# Substitutions in a minibinder against a Streptomyces N-acetyltransferase

The target is an N-acetyltransferase from an unclassified Streptomyces, possibly just one domain of it.

Target sequence: MPELQRLRPDHAPALLAFERENRAYFAASVPDRGDDYFTHFDALHAERLAEQAEGVCHFHLLVDPEGEILGRFNLVDVEDGAADLGFRMAEKATKRGLATTAVRRLCTLAATEYGLTALHASAALDNTASRTVLTRTGFAPTGEEVWLSDRPGLRYVLDIARRS

Starting minibinder: SEKKVMKVFFQNKETRLYYFDIYTKYYKKGKVPEFEKYMVKEIYKVSKDEEIAKKFAKIYTRNLHLLYKNVYKN

The predicted pose of the binder on its target:
Amino acid sequence: MPELQRLRPDHAPALLAFERENRAYFAASVPDRGDDYFTHFDALHAERLAEQAEGVCHFHLLVDPEGEILGRFNLVDVEDGAADLGFRMAEKATKRGLATTAVRRLCTLAATEYGLTALHASAALDNTASRTVLTRTGFAPTGEEVWLSDRPGLRYVLDIARRS
Amino acid sequence: SEKKVMKVFFQNKETRLYYFDIYTKYYKKGKVPEFEKYMVKEIYKVSKDEEIAKKFAKIYTRNLHLLYKNVYKN
């Protein structure tokens, strides 16, 4: 059974491989990270770890028993008891219900370990997979439309105060 | 007008990428509120209306921040 692991320094080689292997796949649904991301990966990884240590973000990886990274599951912009959820799945790990399960686990972690009371998220209208995960885990659209890059999208919210 | 702001700032990919590059520099310096104020001035050049400029600067900055998170954090 895959495990949701908090981001660590020693994740860097596997995470870089995950990002390289899935780069083209991700670019079909979200803006490409760009070559600078890969060139400066170690520095960016250190920045994420520092943000996590300060409590302003919480980063997680879904890791299979063999040590392969199946996805990323993140809480960013921690402020006033709330955070923004973001996640990505490896192409080979999609359509298995793993993202829904991982997001549910992260919502529990957010309430019980990180003391959060609400989560927000955004998804492009044409990102059916992400919208399905959000809906299945209890997120509801707020009515707010967002425009980012070339894609219209919606904001979502989940009240998690009562999970703890 | 709001339609003109939408055409110039929101519906033009080159414009969004131009301001995304600037946003990234402000973000790395911890100066996102200052970027939003900068965007008010930039949008005002097109809107000629301060309240429209303030409204859309807030939305635009929020959308650039969502892009930043997608590119660098998520």
């Amino acid at each position: 059974m895959p495990e949701l692991q908090r981001l660590r320094p020693d994740h860097a080689p596997a995470l870089l491989a995950f990002e390289r292997e899935n780069r083209a796949y991700f670019a079909a649904s979200v803006p490409d990270r760009g070559d600078d991301y890969f060139t400066h990966f170690d520095a960016l990884h250190a920045e994420r770890l520092a943000e996590q240590a300060e409590g302003v973000c919480h980063f997680h990886l879904l890791v299979d028993p063999e040590g392969e990274i199946l996805g990323r599951f993140n809480l960013v912009d921690v402020e006033d008891g709330a955070a923004d959820l973001g996640f990505r799945m490896a192409e080979k790990a999609t359509k298995r219900g793993l993202a829904t399960t991982a997001v549910r686990r992260l919502c529990t972690l957010a309430a019980t370990e990180y003391g959060l009371t609400a989560l927000h998220a955004s998804a492009a209208l044409d990102n059916t997979a992400s919208r399905t995960v959000l809906t299945r885990t209890g997120f509801a659209p707020t009515g707010e439309e967002v425009w980012l890059s070339d894609r219209p999208g919606l904001r979502y919210v989940l009240d998690i105060a009562r999970r703890s | 007008s709001e339609k003109k702001v939408m055409k110039v700032f929101f519906q033009n990919k080159e414009t969004r990428l131009y301001y995304f590059d600037i946003y990234t520099k402000y973000y790395k310096k911890g100066k996102v509120p200052e970027f939003e104020k900068y965007m008010v001035k930039e949008i005002y050049k097109v809107s000629k209306d301060e309240e429209i400029a303030k409204k859309f600067a807030k939305i635009y900055t929020r959308n650039l921040h969502l892009l930043y998170k997608n590119v660098y954090k998520n």

Every structure and binding outcome here is a computational prediction rather than a measurement.

## p.Tyr72Gln

Does it matter if Tyr72, in the binder's fourth helix, trades its ring for an amide?

Prediction: The substitution is expected to be neutral. Tyr72 rests against target Leu44 and hydrogen-bonds through its backbone to Arg48, whereas glutamine only grazes target Arg33, Tyr37 and Arg48. Added contacts from binder Asn63, Lys69 and Val71 may compensate. The parent sequence, meaning the best design so far, stays unchanged.

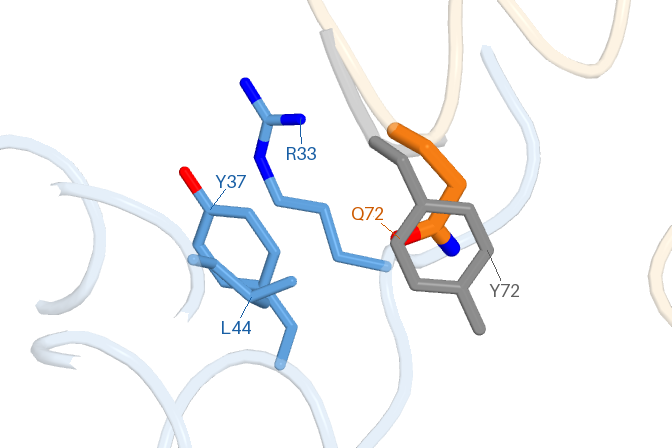
The p.Tyr72Gln site with target Arg33, Tyr37 and Leu44, showing the old side chain in gray, the new in orange and target residues in blue. Only one of the repeated predictions is pictured each time, with dashes for its possible hydrogen bonds; the text follows the consensus of the predictions, so the two can differ.

## p.Leu64Val

What follows from shortening Leu64, earlier in the same helix?

Prediction: Modelled affinity is about the same. Neither leucine nor valine keeps steady contact with the target, so the interface has little to lose or gain.

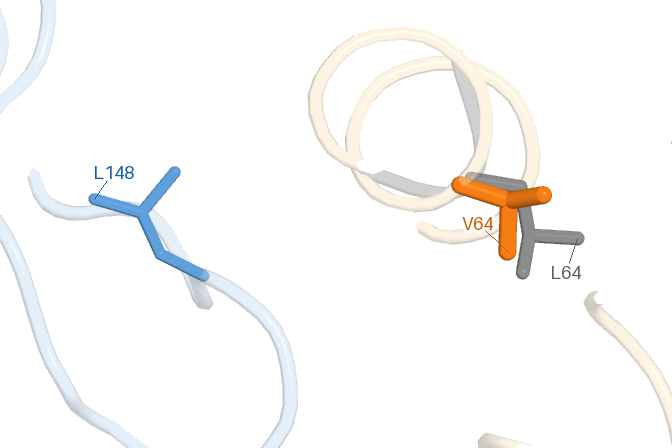
Close-up of p.Leu64Val with target Leu148.

## p.Asn74Ile

How does a branched hydrophobic residue fare at the binder's C-terminal tip?

Prediction: It performs on a par with the parent sequence in silico. Like asparagine, isoleucine lies against target Gly86 and forms a backbone hydrogen bond to Arg33. It adds a backbone bond to target Arg88, but its side chain finds no new surface to cover.

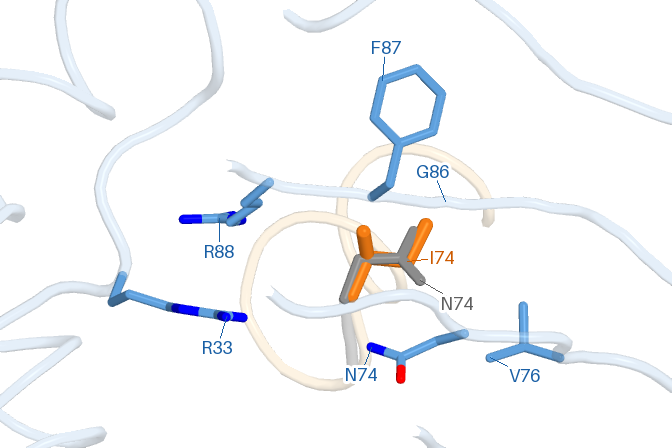
Close-up of p.Asn74Ile with target Arg33, Asn74, Val76, Gly86, Phe87 and Arg88.

## p.Tyr27Trp

What does a larger ring do at position 27, in the binder's second helix?

Prediction: It is expected neither to help nor to hurt. Tyrosine only brushes target Glu51, and tryptophan has no lasting contact, which suggests a peripheral position. Binder Val71 gains contact with target Pro31, to no evident effect.

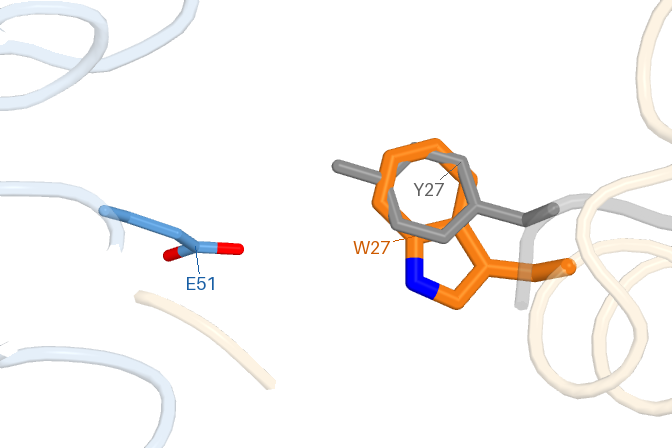
Close-up of p.Tyr27Trp with target Glu51.

## p.Tyr72Gly

What if binder position 72 has no side chain at all?

Prediction: The candidate underperforms badly in silico, and the binder can no longer be placed reliably on the target. Since glutamine is tolerated, losing the ring's contact with target Leu44 is unlikely to be the whole cause. Glycine also favors helices poorly and may loosen the end of this one.

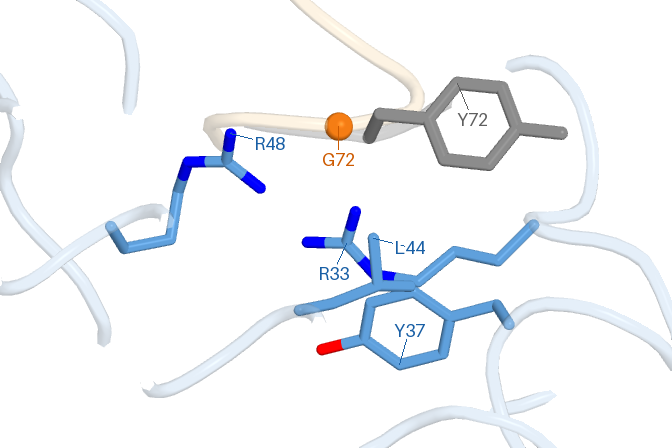
Close-up of p.Tyr72Gly with target Arg33, Tyr37, Leu44 and Arg48.

## p.Lys73Trp

How does the fourth helix respond when Lys73 gives way to a bulky aromatic?

Prediction: The substitution is predicted to be deleterious. Although close to the like charge of target Arg48, lysine forms a salt bridge with Glu51, lies along Arg48 and Val76, and bonds through its backbone to target Asn74.

Tryptophan instead meets target Ser122 in a shifted pose. Binder Ile59 gains target Trp147, but binder Leu66 loses target Val146 and binder Asn70 loses its bond to target Arg88. The lysine probably helps hold the helix in register.

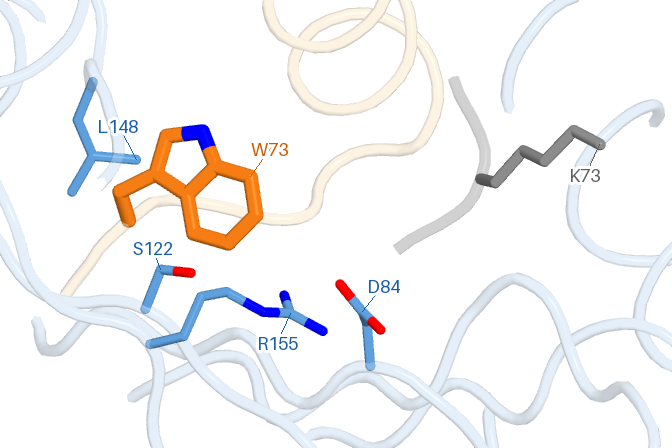
Close-up of p.Lys73Trp, with the old binder laid onto the new pose and target Asp84, Ser122, Leu148 and Arg155 drawn.

## p.Val71Trp

What happens when tryptophan replaces the compact Val71 in that helix?

Prediction: Computed affinity is much lower. Valine sits against target Arg33 and hydrogen-bonds to it through the backbone. Tryptophan keeps both interactions, reaches target Pro31 and bonds to the backbone of Asp32 and Arg33, while binder Lys69 and Asn74 also gain contacts.

Binder Tyr72 loses its bond to target Arg48, but so does the neutral p.Tyr72Gln. The contacts do not explain the drop, and a busier interface need not be a better one.

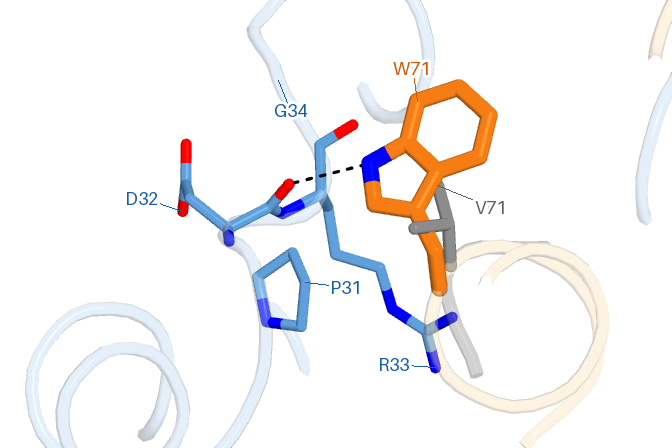
Close-up of p.Val71Trp with target Pro31, Asp32, Arg33 and Gly34.

## p.Val71Glu

And what does a negative charge do at the same position?

Prediction: It is expected to hurt severely, and no dependable bound arrangement emerges. Glutamate could in principle pair with target Arg33, but that loop also carries Asp32, and burying a charge is costly. Taken with the tryptophan result, this suggests that the site prefers a small nonpolar side chain.

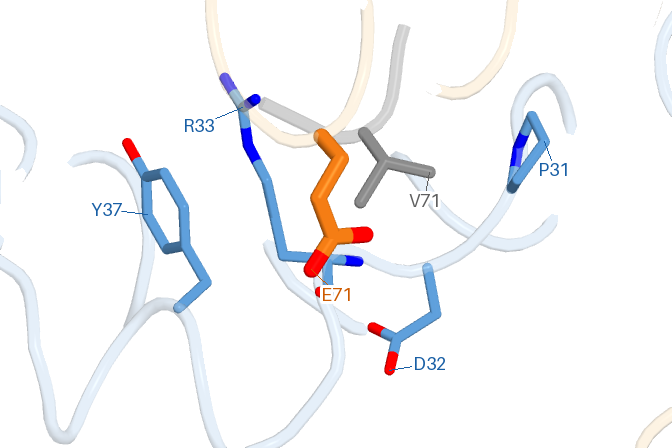
Close-up of p.Val71Glu with target Pro31, Asp32, Arg33 and Tyr37.

## p.Lys13Thr

What is the effect of a short, uncharged residue in place of Lys13, in the second helix?

Prediction: The effect is predicted to be neutral. The salt bridge to target Asp150 becomes a simple contact. Binder Val71 and Asn74 gain interactions while Asn63 and Tyr72 lose some. Exposed salt bridges often contribute little because water competes for both charges, which may apply here.

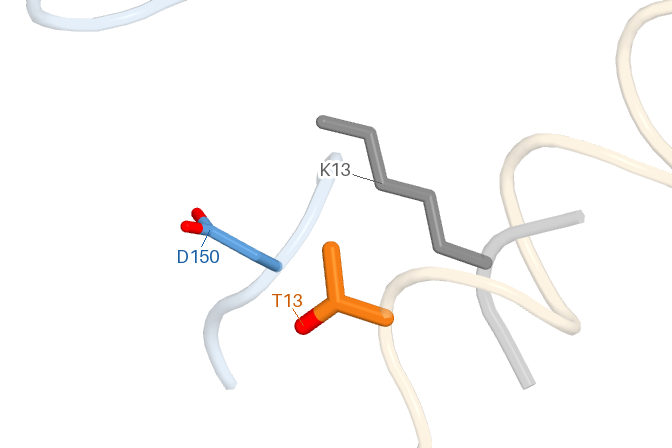
Close-up of p.Lys13Thr with target Asp150.

## p.Lys13Met

Does methionine, nearer to lysine in length, behave differently?

Prediction: This candidate also matches the parent sequence in silico. Methionine touches target Asp150 without pairing charges, while binder Val71 again gains target Pro31 and binder Tyr72 loses its bond to target Arg48. The salt bridge looks dispensable.

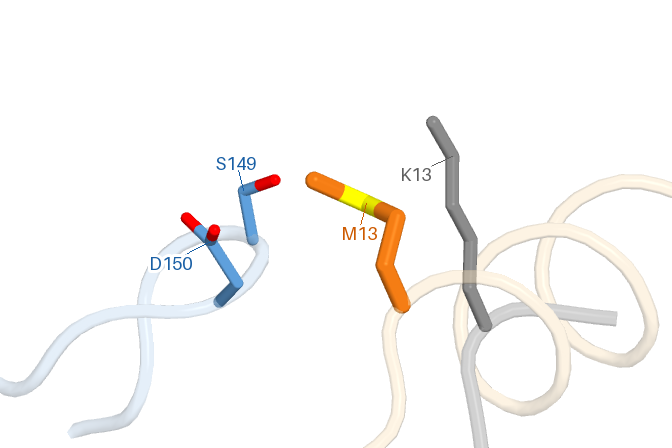
Close-up of p.Lys13Met with target Ser149 and Asp150.

## p.His65Thr

What comes of exchanging His65, in the fourth helix, for threonine?

Prediction: Expected affinity hardly moves. Histidine touches and hydrogen-bonds to target Asp77, while threonine has no stable partner. Binder Lys73 picks up a salt bridge to Asp77, perhaps covering the loss.

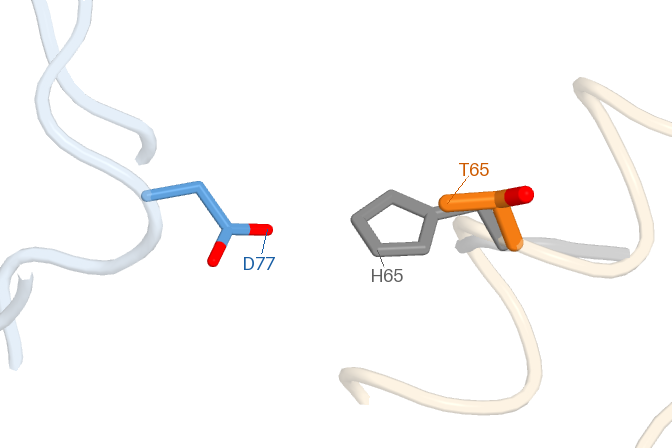
Close-up of p.His65Thr with target Asp77.

## p.His65Lys

Does a positive charge at position 65 change the picture?

Prediction: No real change is predicted. The new lysine only skims target Asp77. Binder Lys73 gains a salt bridge to that aspartate as binder Lys69 loses its own and settles against target Asp84. The acidic patch seems to swap partners without rewarding extra charge.

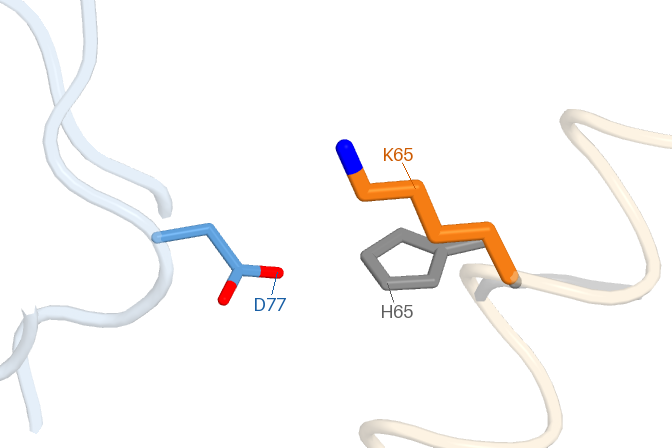
Close-up of p.His65Lys with target Asp77.

## p.Asn74Tyr

What does an aromatic ring do at the binder's last position?

Prediction: The candidate outperforms the parent sequence in silico. Asparagine lies against only Gly86, whereas tyrosine spreads over target Val76, Asp84, Leu85 and Gly86. Its backbone keeps the bond to target Arg33 and adds bonds to target Arg72 and Asn74, and binder Leu66 gains target Ser122.

Because isoleucine is neutral here, the benefit probably comes from a broad, flat ring covering these strands rather than from hydrophobicity alone. This candidate becomes the parent sequence.

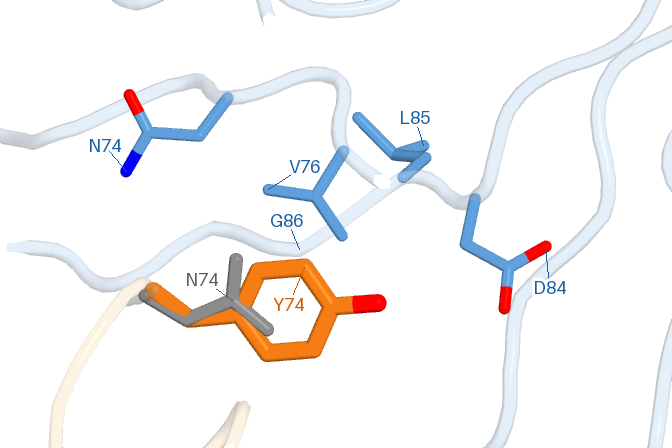
Close-up of p.Asn74Tyr with target Asn74, Val76, Asp84, Leu85 and Gly86.

## p.Arg16Trp

With Tyr74 in place, how does tryptophan compare with Arg16 in the second helix?

Prediction: It is predicted to be strongly beneficial. Arginine lies against target Ser149 and Asp150. Tryptophan keeps these, reaches target Trp147 and hydrogen-bonds to the backbone of Ser149. Binder Lys13 and Asn63 gain packing with target Asp150 and Val146, respectively, while binder His65 loses some with target Asp77.

The indole plausibly suits this site by offering both a wide surface and a hydrogen-bond donor. The parent sequence now carries p.Arg16Trp/p.Asn74Tyr.

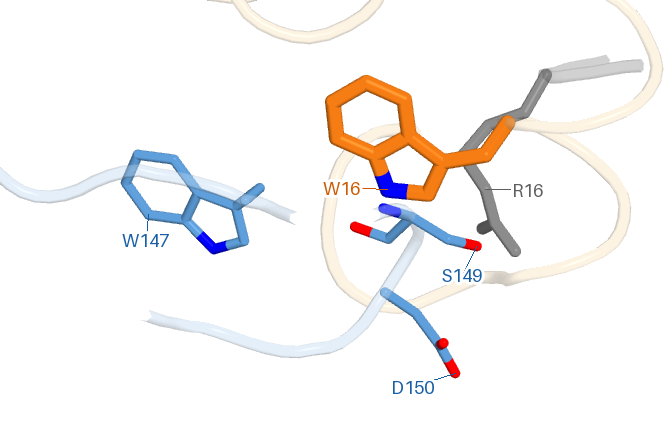
Close-up of p.Arg16Trp with target Trp147, Ser149 and Asp150.

## p.Asn70Asp

How much does it matter if the amide of Asn70, in the fourth helix, becomes a carboxylate?

Prediction: Modelled affinity falls sharply. Asparagine nestles against target Pro31 and Leu148, with backbone bonds to Arg33 and Arg88. Aspartate appears in a different pose, forming salt bridges with target Arg33 and Arg72 and a backbone bond to target Asn74. The charge probably suits the original nonpolar neighbors poorly, and the new ion pairs do not make up for the changed fit.

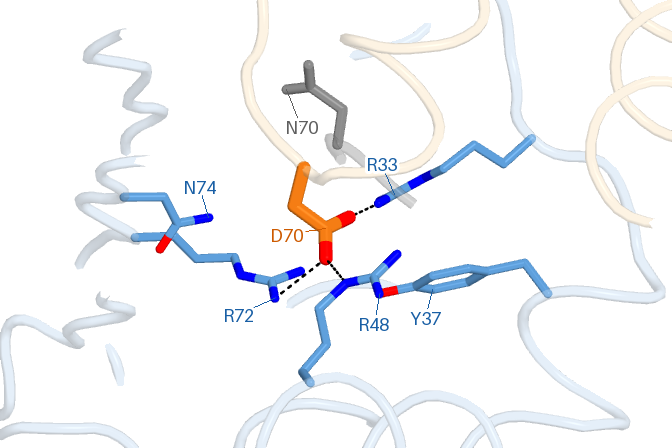
Close-up of p.Asn70Asp, with the old binder laid onto the new pose and target Arg33, Tyr37, Arg48, Arg72 and Asn74 drawn.

## p.Asn70Phe

What about a large nonpolar ring at position 70?

Prediction: The candidate runs level with the parent sequence in silico. Phenylalanine preserves the backbone bonds and the contacts with target Pro31 and Leu148, and adds Val30. The site appears to accept bulk more readily than negative charge. Asn70 is retained.

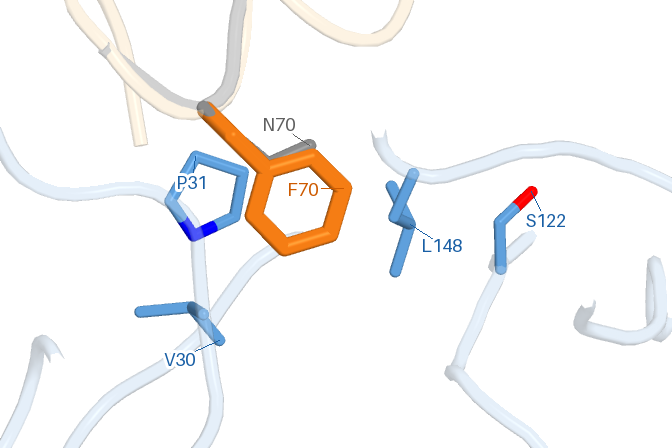
Close-up of p.Asn70Phe with target Val30, Pro31, Ser122 and Leu148.

## p.Trp16Leu

How does leucine compare with tryptophan at binder position 16?

Prediction: It is expected to hurt. Leucine touches only target Ser149, giving up Trp147, Asp150 and the hydrogen bond, and binder Asn63 loses target Val146. This supports the inference that the indole's reach and donor group matter beyond hydrophobicity. Trp16 stays.

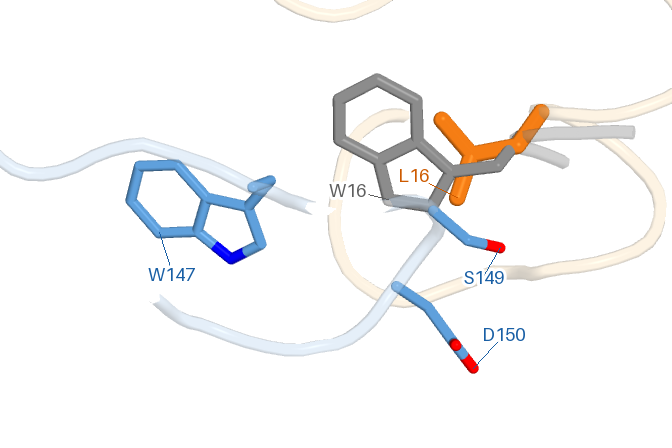
Close-up of p.Trp16Leu with target Trp147, Ser149 and Asp150.

## The resulting design

The best design overall is p.Arg16Trp/p.Asn74Tyr, which far outperforms the starting minibinder in silico and has a confidently modelled interface.

Final sequence: SEKKVMKVFFQNKETWLYYFDIYTKYYKKGKVPEFEKYMVKEIYKVSKDEEIAKKFAKIYTRNLHLLYKNVYKY

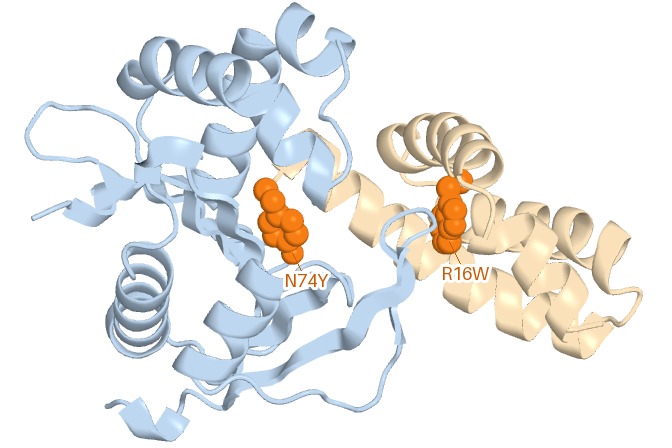
The whole final complex, with the target in pale blue, the binder in pale orange and side chains that differ from the start as orange spheres.

## What this target wants from a binder

The predictions favor aromatic side chains at two sites. Binder Trp16 joins Met6, Phe10, Ile59 and Asn63 around target Trp147 and bonds to the Ser149 backbone. Binder Tyr74 covers target Val76 and Asp84 to Gly86. Aliphatic residues do not reproduce either gain.

The fourth helix carries much of the remaining interface. The predictions favor a small nonpolar residue at 71, an uncharged one at 70, tyrosine or glutamine at 72, and lysine at 73 facing target Glu51. Binder Leu66 and Leu67 supply nonpolar contacts and Lys69 pairs with target Asp77 and Asp84, though these positions are untested. Binder positions 13, 27, 64 and 65 tolerate the substitutions tried, without predicted benefit.

The models argue against acidic residues at binder positions 70 and 71, tryptophan at 71 or 73, and glycine at 72, even where such a change creates new contacts.